The target is a CXXX repeat peptide modification system protein from Eubacteriales, possibly a single domain of it. Its site combines a loop (residues 72 to 76), the aromatic strand that follows, and a neighbouring helix.

Target sequence: MMNHIKVGKVTVAEKNFMLPIYNRRASLEELILTVSEKVHPDLYGKINNDLASTRIEYDNWWQKMQQKYSWKVNQNGYWIMDFNTCEVMLNEECEQANV

The starting binder, a nanobody: QVQLVESGGGLVRTGGSLRLSCAASGSTSGIQYFKWYRQAPGLQREWIATISFTGPTAYASSVEGRFTGSRENEETVYLYLNNLEPEDTAVYYCEVFIATTGQKYWGQGTQVTVSS

A model of the two together, with the target as the first chain:
Amino acid sequence: MMNHIKVGKVTVAEKNFMLPIYNRRASLEELILTVSEKVHPDLYGKINNDLASTRIEYDNWWQKMQQKYSWKVNQNGYWIMDFNTCEVMLNEECEQANV
Amino acid sequence: QVQLVESGGGLVRTGGSLRLSCAASGSTSGIQYFKWYRQAPGLQREWIATISFTGPTAYASSVEGRFTGSRENEETVYLYLNNLEPEDTAVYYCEVFIATTGQKYWGQGTQVTVSS
Repeated sequence: MMNHIKVGKVTVAEKNFMLPIYNRRASLEELILTVSEKVHPDLYGKINNDLASTRIEYDNWWQKMQQKYSWKVNQNGYWIMDFNTCEVMLNEECEQANV
Repeated sequence: QVQLVESGGGLVRTGGSLRLSCAASGSTSGIQYFKWYRQAPGLQREWIATISFTGPTAYASSVEGRFTGSRENEETVYLYLNNLEPEDTAVYYCEVFIATTGQKYWGQGTQVTVSS
């Protein structure tokens, strides 16, 4: 069972900055699974490089939010954002996720 | 399936330092965090750090200030062990959590031995 605890919000501008990064990261992660490095090494390399750059943007955004807002953390949790409400939640995993 | 391999353990003297690494391979999409645990002989496994992709690294009070977790990329994390004491002697384990499936995977561990 996942527990969601609201820890804060970001601004609409902050959310709008992240949304295309989030979508691009997700799309590149799916795309790279469809391309064989052995068969298409140049295409795979290009996708992998684009994914690495996008992941840096994703990480930088979260780092900026952490520095600005300093929301709660815990042992079993991680932050997620609701793009509709701009709310940031601390998700807590539980053992049922393994069943 | 995800496989985890810990490495970087060894024998060091009191006050020494080590860098442990944890590398995930296989179906690694959707990793949300890595955790480090340790187990000393005769003791229960102890949580020591959580390296989240979207938040700050969390530490157990027993290691805070001495150990530092970091992430190299989506599949590899490090644990820097500094100012080691004999009480830090243990097998160190890494765990990964795949948020999209709720699955957890563990490695076989790496031995750290701290001598007087």

Residues are numbered sequentially along each chain, not by an antibody scheme. All structures and binding effects here are inferred by computation; none has been observed. Each mutant is made from the reference, the best design so far, and compared with it.

## Mutant 1: S52L, G102S

Binder S52, in CDR2, grazes target G77 and Y78; G102, in CDR3, has no lasting contact. The mutant scores far below the reference and has no reliable pose. Leucine may crowd the strand, though either swap could be responsible.

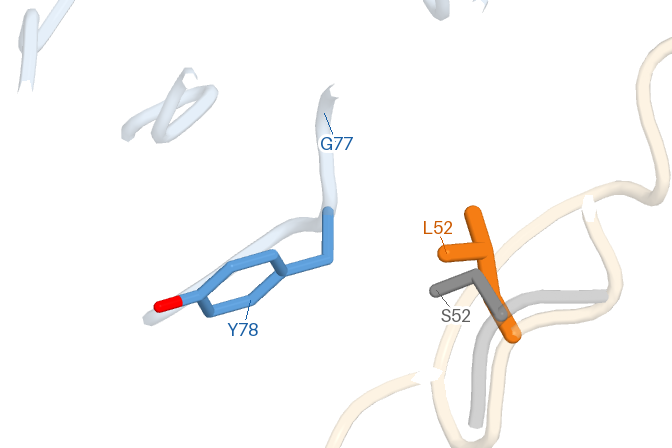
S52L overlaid on the earlier pose near G77 and Y78, with the old side chain gray, the new one orange and target residues blue. The close-ups each come from a single predicted structure, whose polar contacts are dashed; only those that persist from model to model count as bonds in the text.

## Mutant 2: G55Q, K104R

Binder G55, in CDR2, brushes target Q66 and W79, while K104, in CDR3, forms a salt bridge with E93. Predicted affinity rises, and both swaps enter the reference.

Q55 packs against target V73, Y78 and W79, hydrogen-bonds to the backbone of N74 and G77, and bonds to Q66 through its own backbone. R104 keeps the salt bridge. Binder Y33 gains packing on N76 and G77, and T54 trades packing on target Y58 for a backbone hydrogen bond to Q66. Glutamine plausibly fills an empty space while satisfying backbone polar groups, but its effect is not isolated.

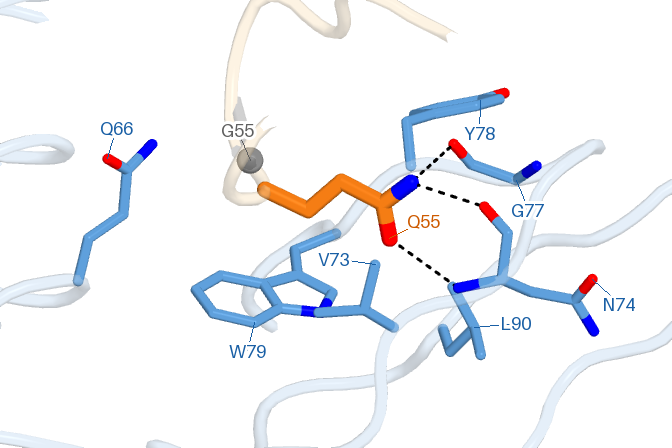
G55Q among target Q66, V73, N74, G77, Y78 and W79.

## Mutant 3: T50D, F53M

In CDR2, T50 rests on target Q75 and hydrogen-bonds to its backbone; F53 skims D59 and W62. The pair is predicted to diminish binding sharply, leaving the pose uncertain. Burying aspartate's charge against the loop may be costly.

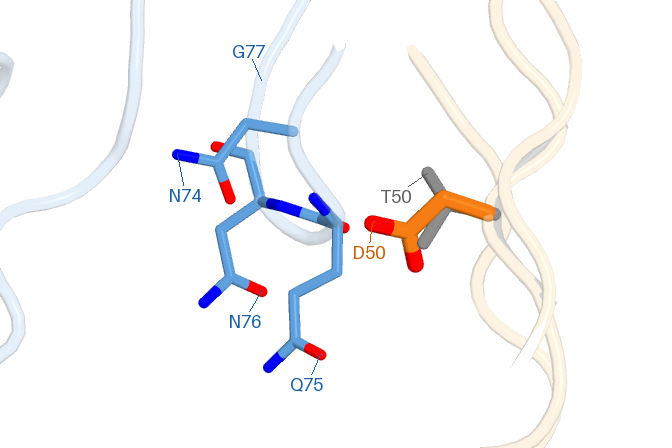
T50D overlaid on the earlier pose beside target N74, Q75 and N76.

## Mutant 4: P56W, A58N

Binder P56 sits against target Q66, V73 and W79, and A58, also in CDR2, lightly touches V73, N74 and Q75. Predicted affinity is much lower, with no dependable pose. Proline may supply both a snug fit and a backbone constraint that tryptophan lacks.

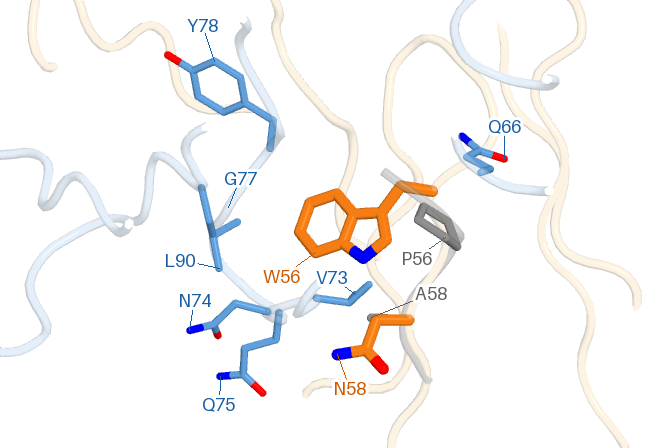
P56W and A58N overlaid on the earlier pose near target Q66, V73, N74 and Q75.

## Mutant 5: F53L, P56S

These swaps replace the binder's F53, at the edge of target D59 and W62, and P56, nestled against Q66, V73 and W79. Together they are expected to hurt badly, and no clear pose emerges. Serine is small, so the loss of proline may matter more than bulk, though F53L could also contribute.

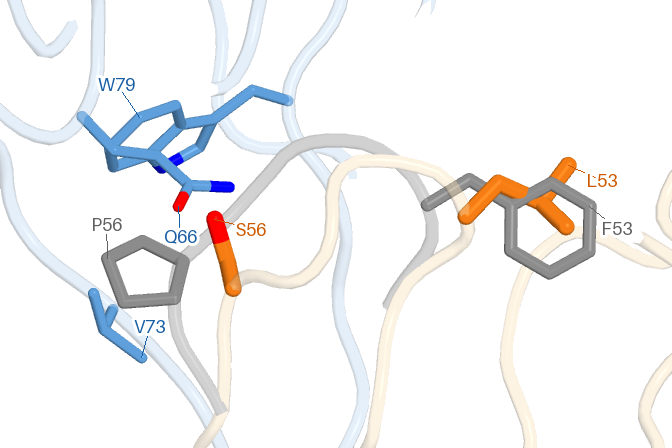
P56S and F53L overlaid on the earlier pose, with target Q66, V73 and W79.

## Mutant 6: T50S, P56I

Binder T50 holds target Q75 by packing and a hydrogen bond, and P56 contacts Q66, V73 and W79. Predicted affinity falls steeply and the pose is unresolved. Keeping a hydroxyl at 50 and a hydrophobe at 56 is not enough. This again suggests proline's shape matters, although every swap there has a companion.

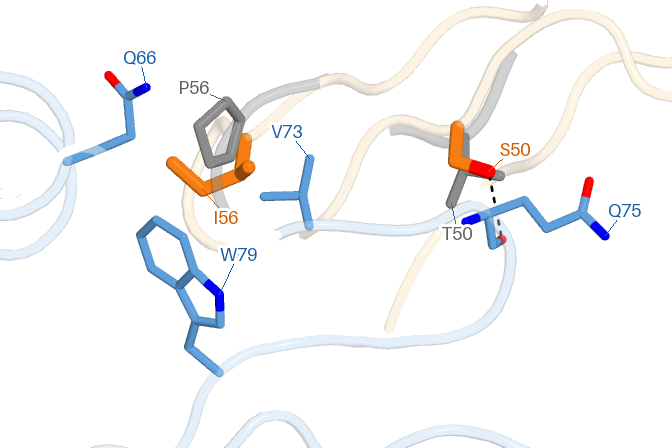
P56I and T50S with target Q66, V73, Q75 and W79.

## Mutant 7: S52D

Binder S52 makes only glancing contact with target G77 and Y78. This single swap scores far below the reference. D52 packs on Y78, but binder Y33 loses its packing on N76 and G77, and P56 loses V73. A larger, charged group probably pushes its neighbours off the target.

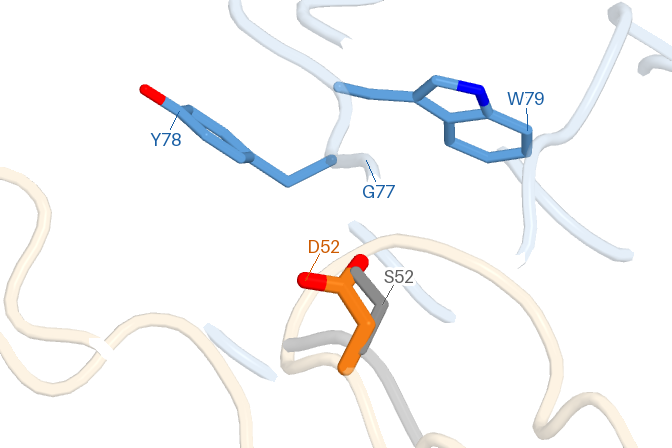
S52D beside target G77, Y78 and W79.

## Mutant 8: T57N, A58L

In CDR2, T57 has no stable contact, and A58 only just reaches target V73, N74 and Q75. The swaps are predicted to boost binding, and both are carried forward.

L58 packs against all three loop residues, while N57 still makes no stable contact. Binder E74 also no longer sits near the like-charged target D59. Leucine's added nonpolar surface is the likeliest explanation, though it is not tested alone.

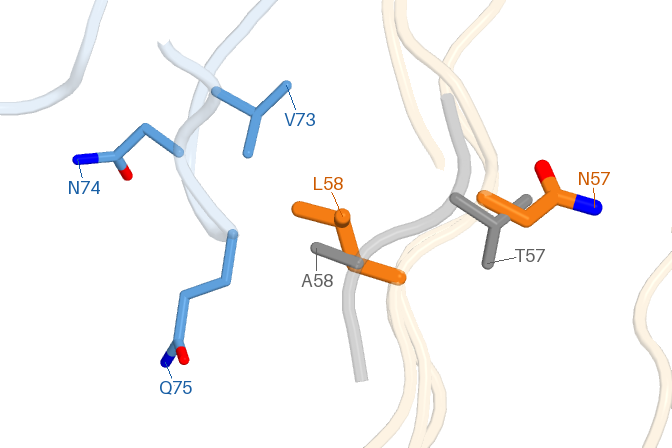
A58L and T57N near target V73, N74 and Q75.

## Mutant 9: T54L, L58Q

Binder T54, in CDR2, lies against target W62 and W79 and hydrogen-bonds to Q66 and the W79 backbone. L58 covers V73, N74 and Q75. Predicted affinity drops far below the reference, without a trustworthy pose. Leucine at 54 lacks the hydroxyl and may be too large, while glutamine makes 58 more polar.

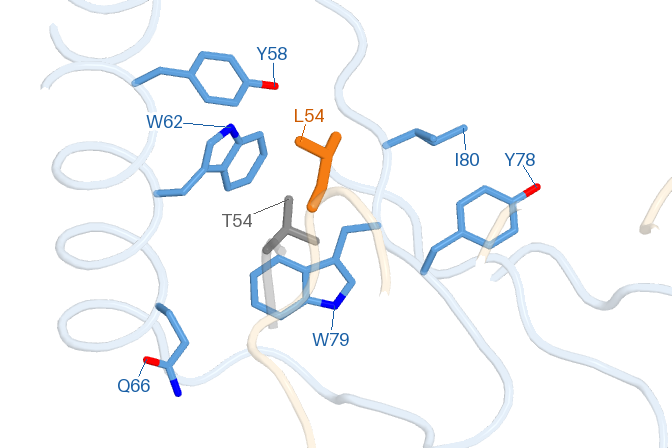
T54L among target Y58, W62, Q66 and W79.

## Mutant 10: T54S, R104Q

Binder T54 packs and hydrogen-bonds around target W62, Q66 and W79, and R104 pairs with E93. Predicted affinity is about the same, so the reference stays. S54 retains all of threonine's contacts, suggesting that a small hydroxyl side chain suffices. Q104 loses the salt bridge and merely brushes target V99, so that bridge looks dispensable.

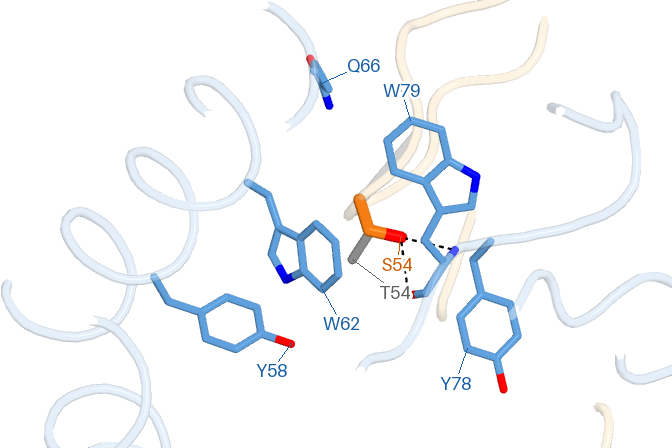
T54S among target Y58, W62, Q66 and W79.

## Mutant 11: Y33W, R104Y

Binder Y33, in CDR1, packs along target N76, G77, Y78 and E93, hydrogen-bonding to E93 and the N76 backbone. R104 bridges to E93. The pair is expected to hurt severely, and the pose is in doubt. Since the bridge seems dispensable, poor fit of one or both new rings is the likelier cause.

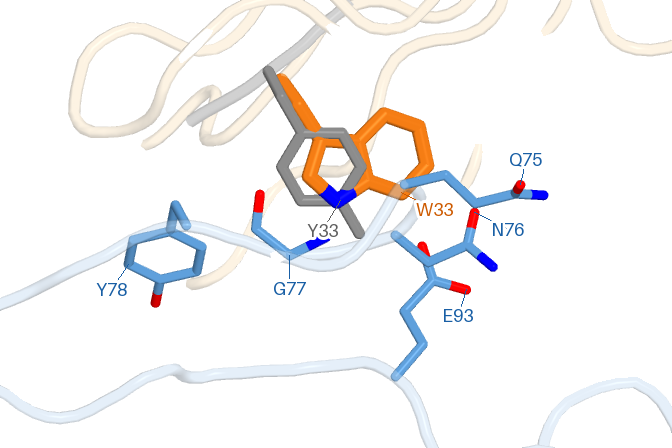
Y33W overlaid on the earlier pose by target N76, G77, Y78 and E93.

## Mutant 12: Y33L, R104K

The same binder residues change: Y33, which spans target N76 to Y78 and E93, and R104, the partner of E93. This mutant scores level with the reference and is not kept. L33 packs only on N76 and G77, while K104 both packs on E93 and bridges to it. Nonpolar cover of the loop may be enough at 33, or lysine may offset the losses.

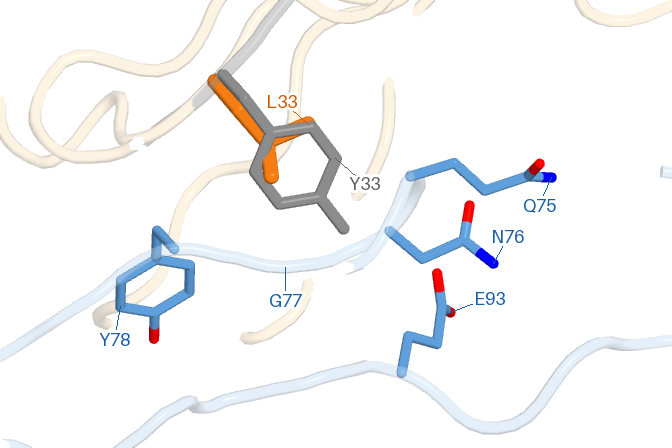
Y33L near target N76, G77, Y78 and E93.

## Mutant 13: Y33H, K35Y

In CDR1, Y33 and K35 both hydrogen-bond to target N76, and Y33 also contacts G77, Y78 and E93. Predicted affinity is far lower, with no settled pose. Histidine may be too polar for the packing, or tyrosine may be unable to replace lysine's flexible, charged reach.

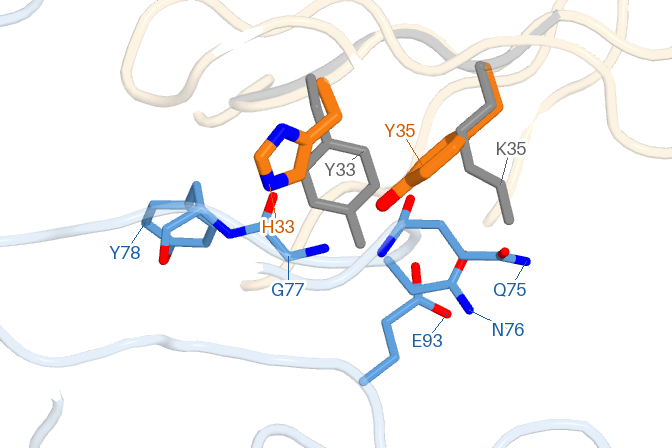
Y33H and K35Y overlaid on the earlier pose near target N76, G77, Y78 and E93.

## Mutant 14: L58R, F97N

Binder L58 lies on target V73, N74 and Q75, and F97, in CDR3, now packs on M2 and E93. The swaps are predicted to diminish binding greatly, and no convincing pose is found. Each replaces nonpolar packing with a polar group, so either could explain the loss.

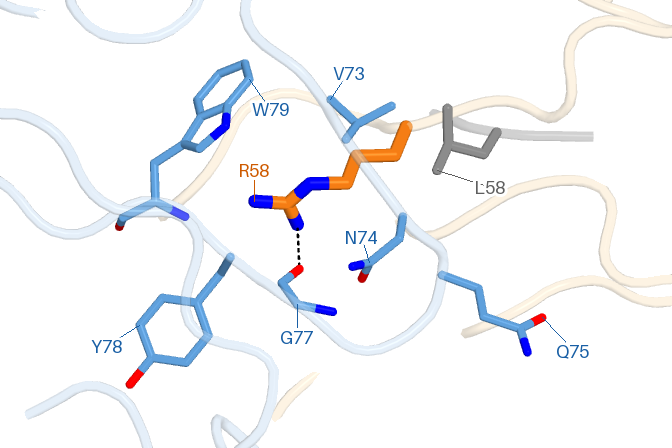
L58R near target V73, N74 and Q75.

## Mutant 15: S52T, Q55N

Binder S52 sits just off target G77 and Y78. Q55 packs on V73, Y78 and W79 and hydrogen-bonds to Q66, N74 and G77. The mutant scores well below the reference, by a large margin, and its pose is unreliable. Asparagine may fall short of the target backbone, and threonine adds bulk where space seems scarce.

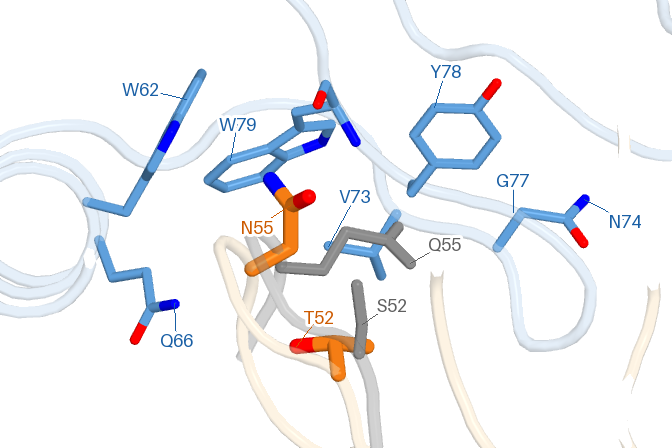
Q55N and S52T overlaid on the earlier pose among target V73, N74, G77, Y78 and W79.

## Mutant 16: K35S, S52G

Binder K35 donates a hydrogen bond to target N76, and S52 grazes G77 and Y78. Predicted affinity falls heavily, and the binder has no well-defined placement. Serine is probably too short to reach N76, but this pair alone cannot separate the swaps.

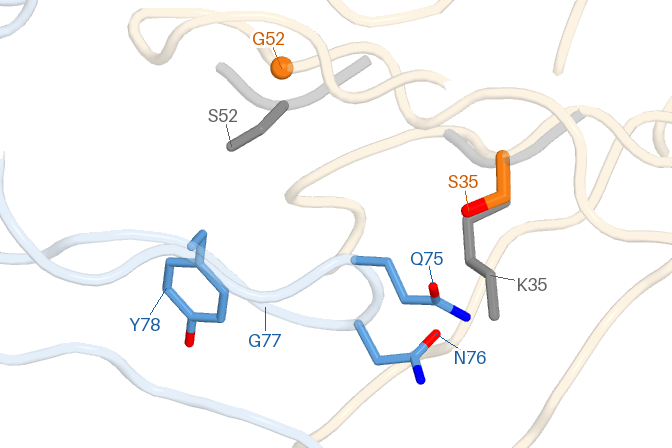
K35S and S52G overlaid on the earlier pose near target N76, G77 and Y78.

## Mutant 17: S52G

Binder S52, lightly touching target G77 and Y78, changes alone. Predicted affinity is higher, and this becomes the reference. G52 makes no steady contact, so contacts do not explain the gain. Removing the side chain may let CDR2 settle closer, consistent with the losses of every mutant carrying a larger residue here. The result also points to K35S as the damaging swap in mutant 16.

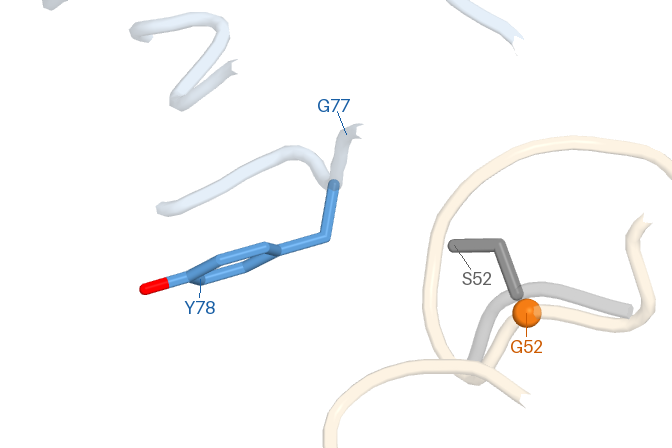
S52G beside target G77 and Y78.

## What the target wants

Mutant 17 is the best design, carrying S52G, G55Q, T57N, A58L and K104R. Its predicted affinity is far higher than the starting binder's, and its modelled interface is confident.

Final sequence: QVQLVESGGGLVRTGGSLRLSCAASGSTSGIQYFKWYRQAPGLQREWIATIGFTQPNLYASSVEGRFTGSRENEETVYLYLNNLEPEDTAVYYCEVFIATTGQRYWGQGTQVTVSS

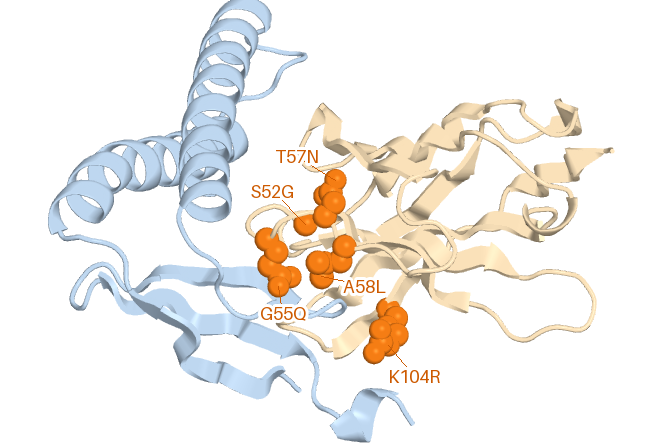
The final complex, with the target pale blue, the binder pale orange and side chains that differ from the start as orange spheres.

The predictions favor an interface carried by CDR2. They prefer glycine at binder 52, a small hydroxyl residue at 54 beside target W62 and W79, and glutamine at 55 reaching the backbone of N74 and G77. Proline at 56 and leucine at 58 cover target V73 and its neighbours, while T50 holds Q75. Most of these preferences rest on paired swaps.

In CDR1, they favor tyrosine or leucine at 33 and lysine at 35, which in the final model bonds to target N76 and forms a salt bridge with E93. Binder F97 supplies packing on M2 and E93, while 104 tolerates arginine, lysine or glutamine. The framework salt bridges, binder R71 to target D59 and binder E74 to target R55, are present but untested.

The predictions argue against bulk or charge at 52 and shortening K35 to serine. Less certainly, they disfavor replacing P56, enlarging 54, shortening Q55, and putting polar side chains at 58 or 97.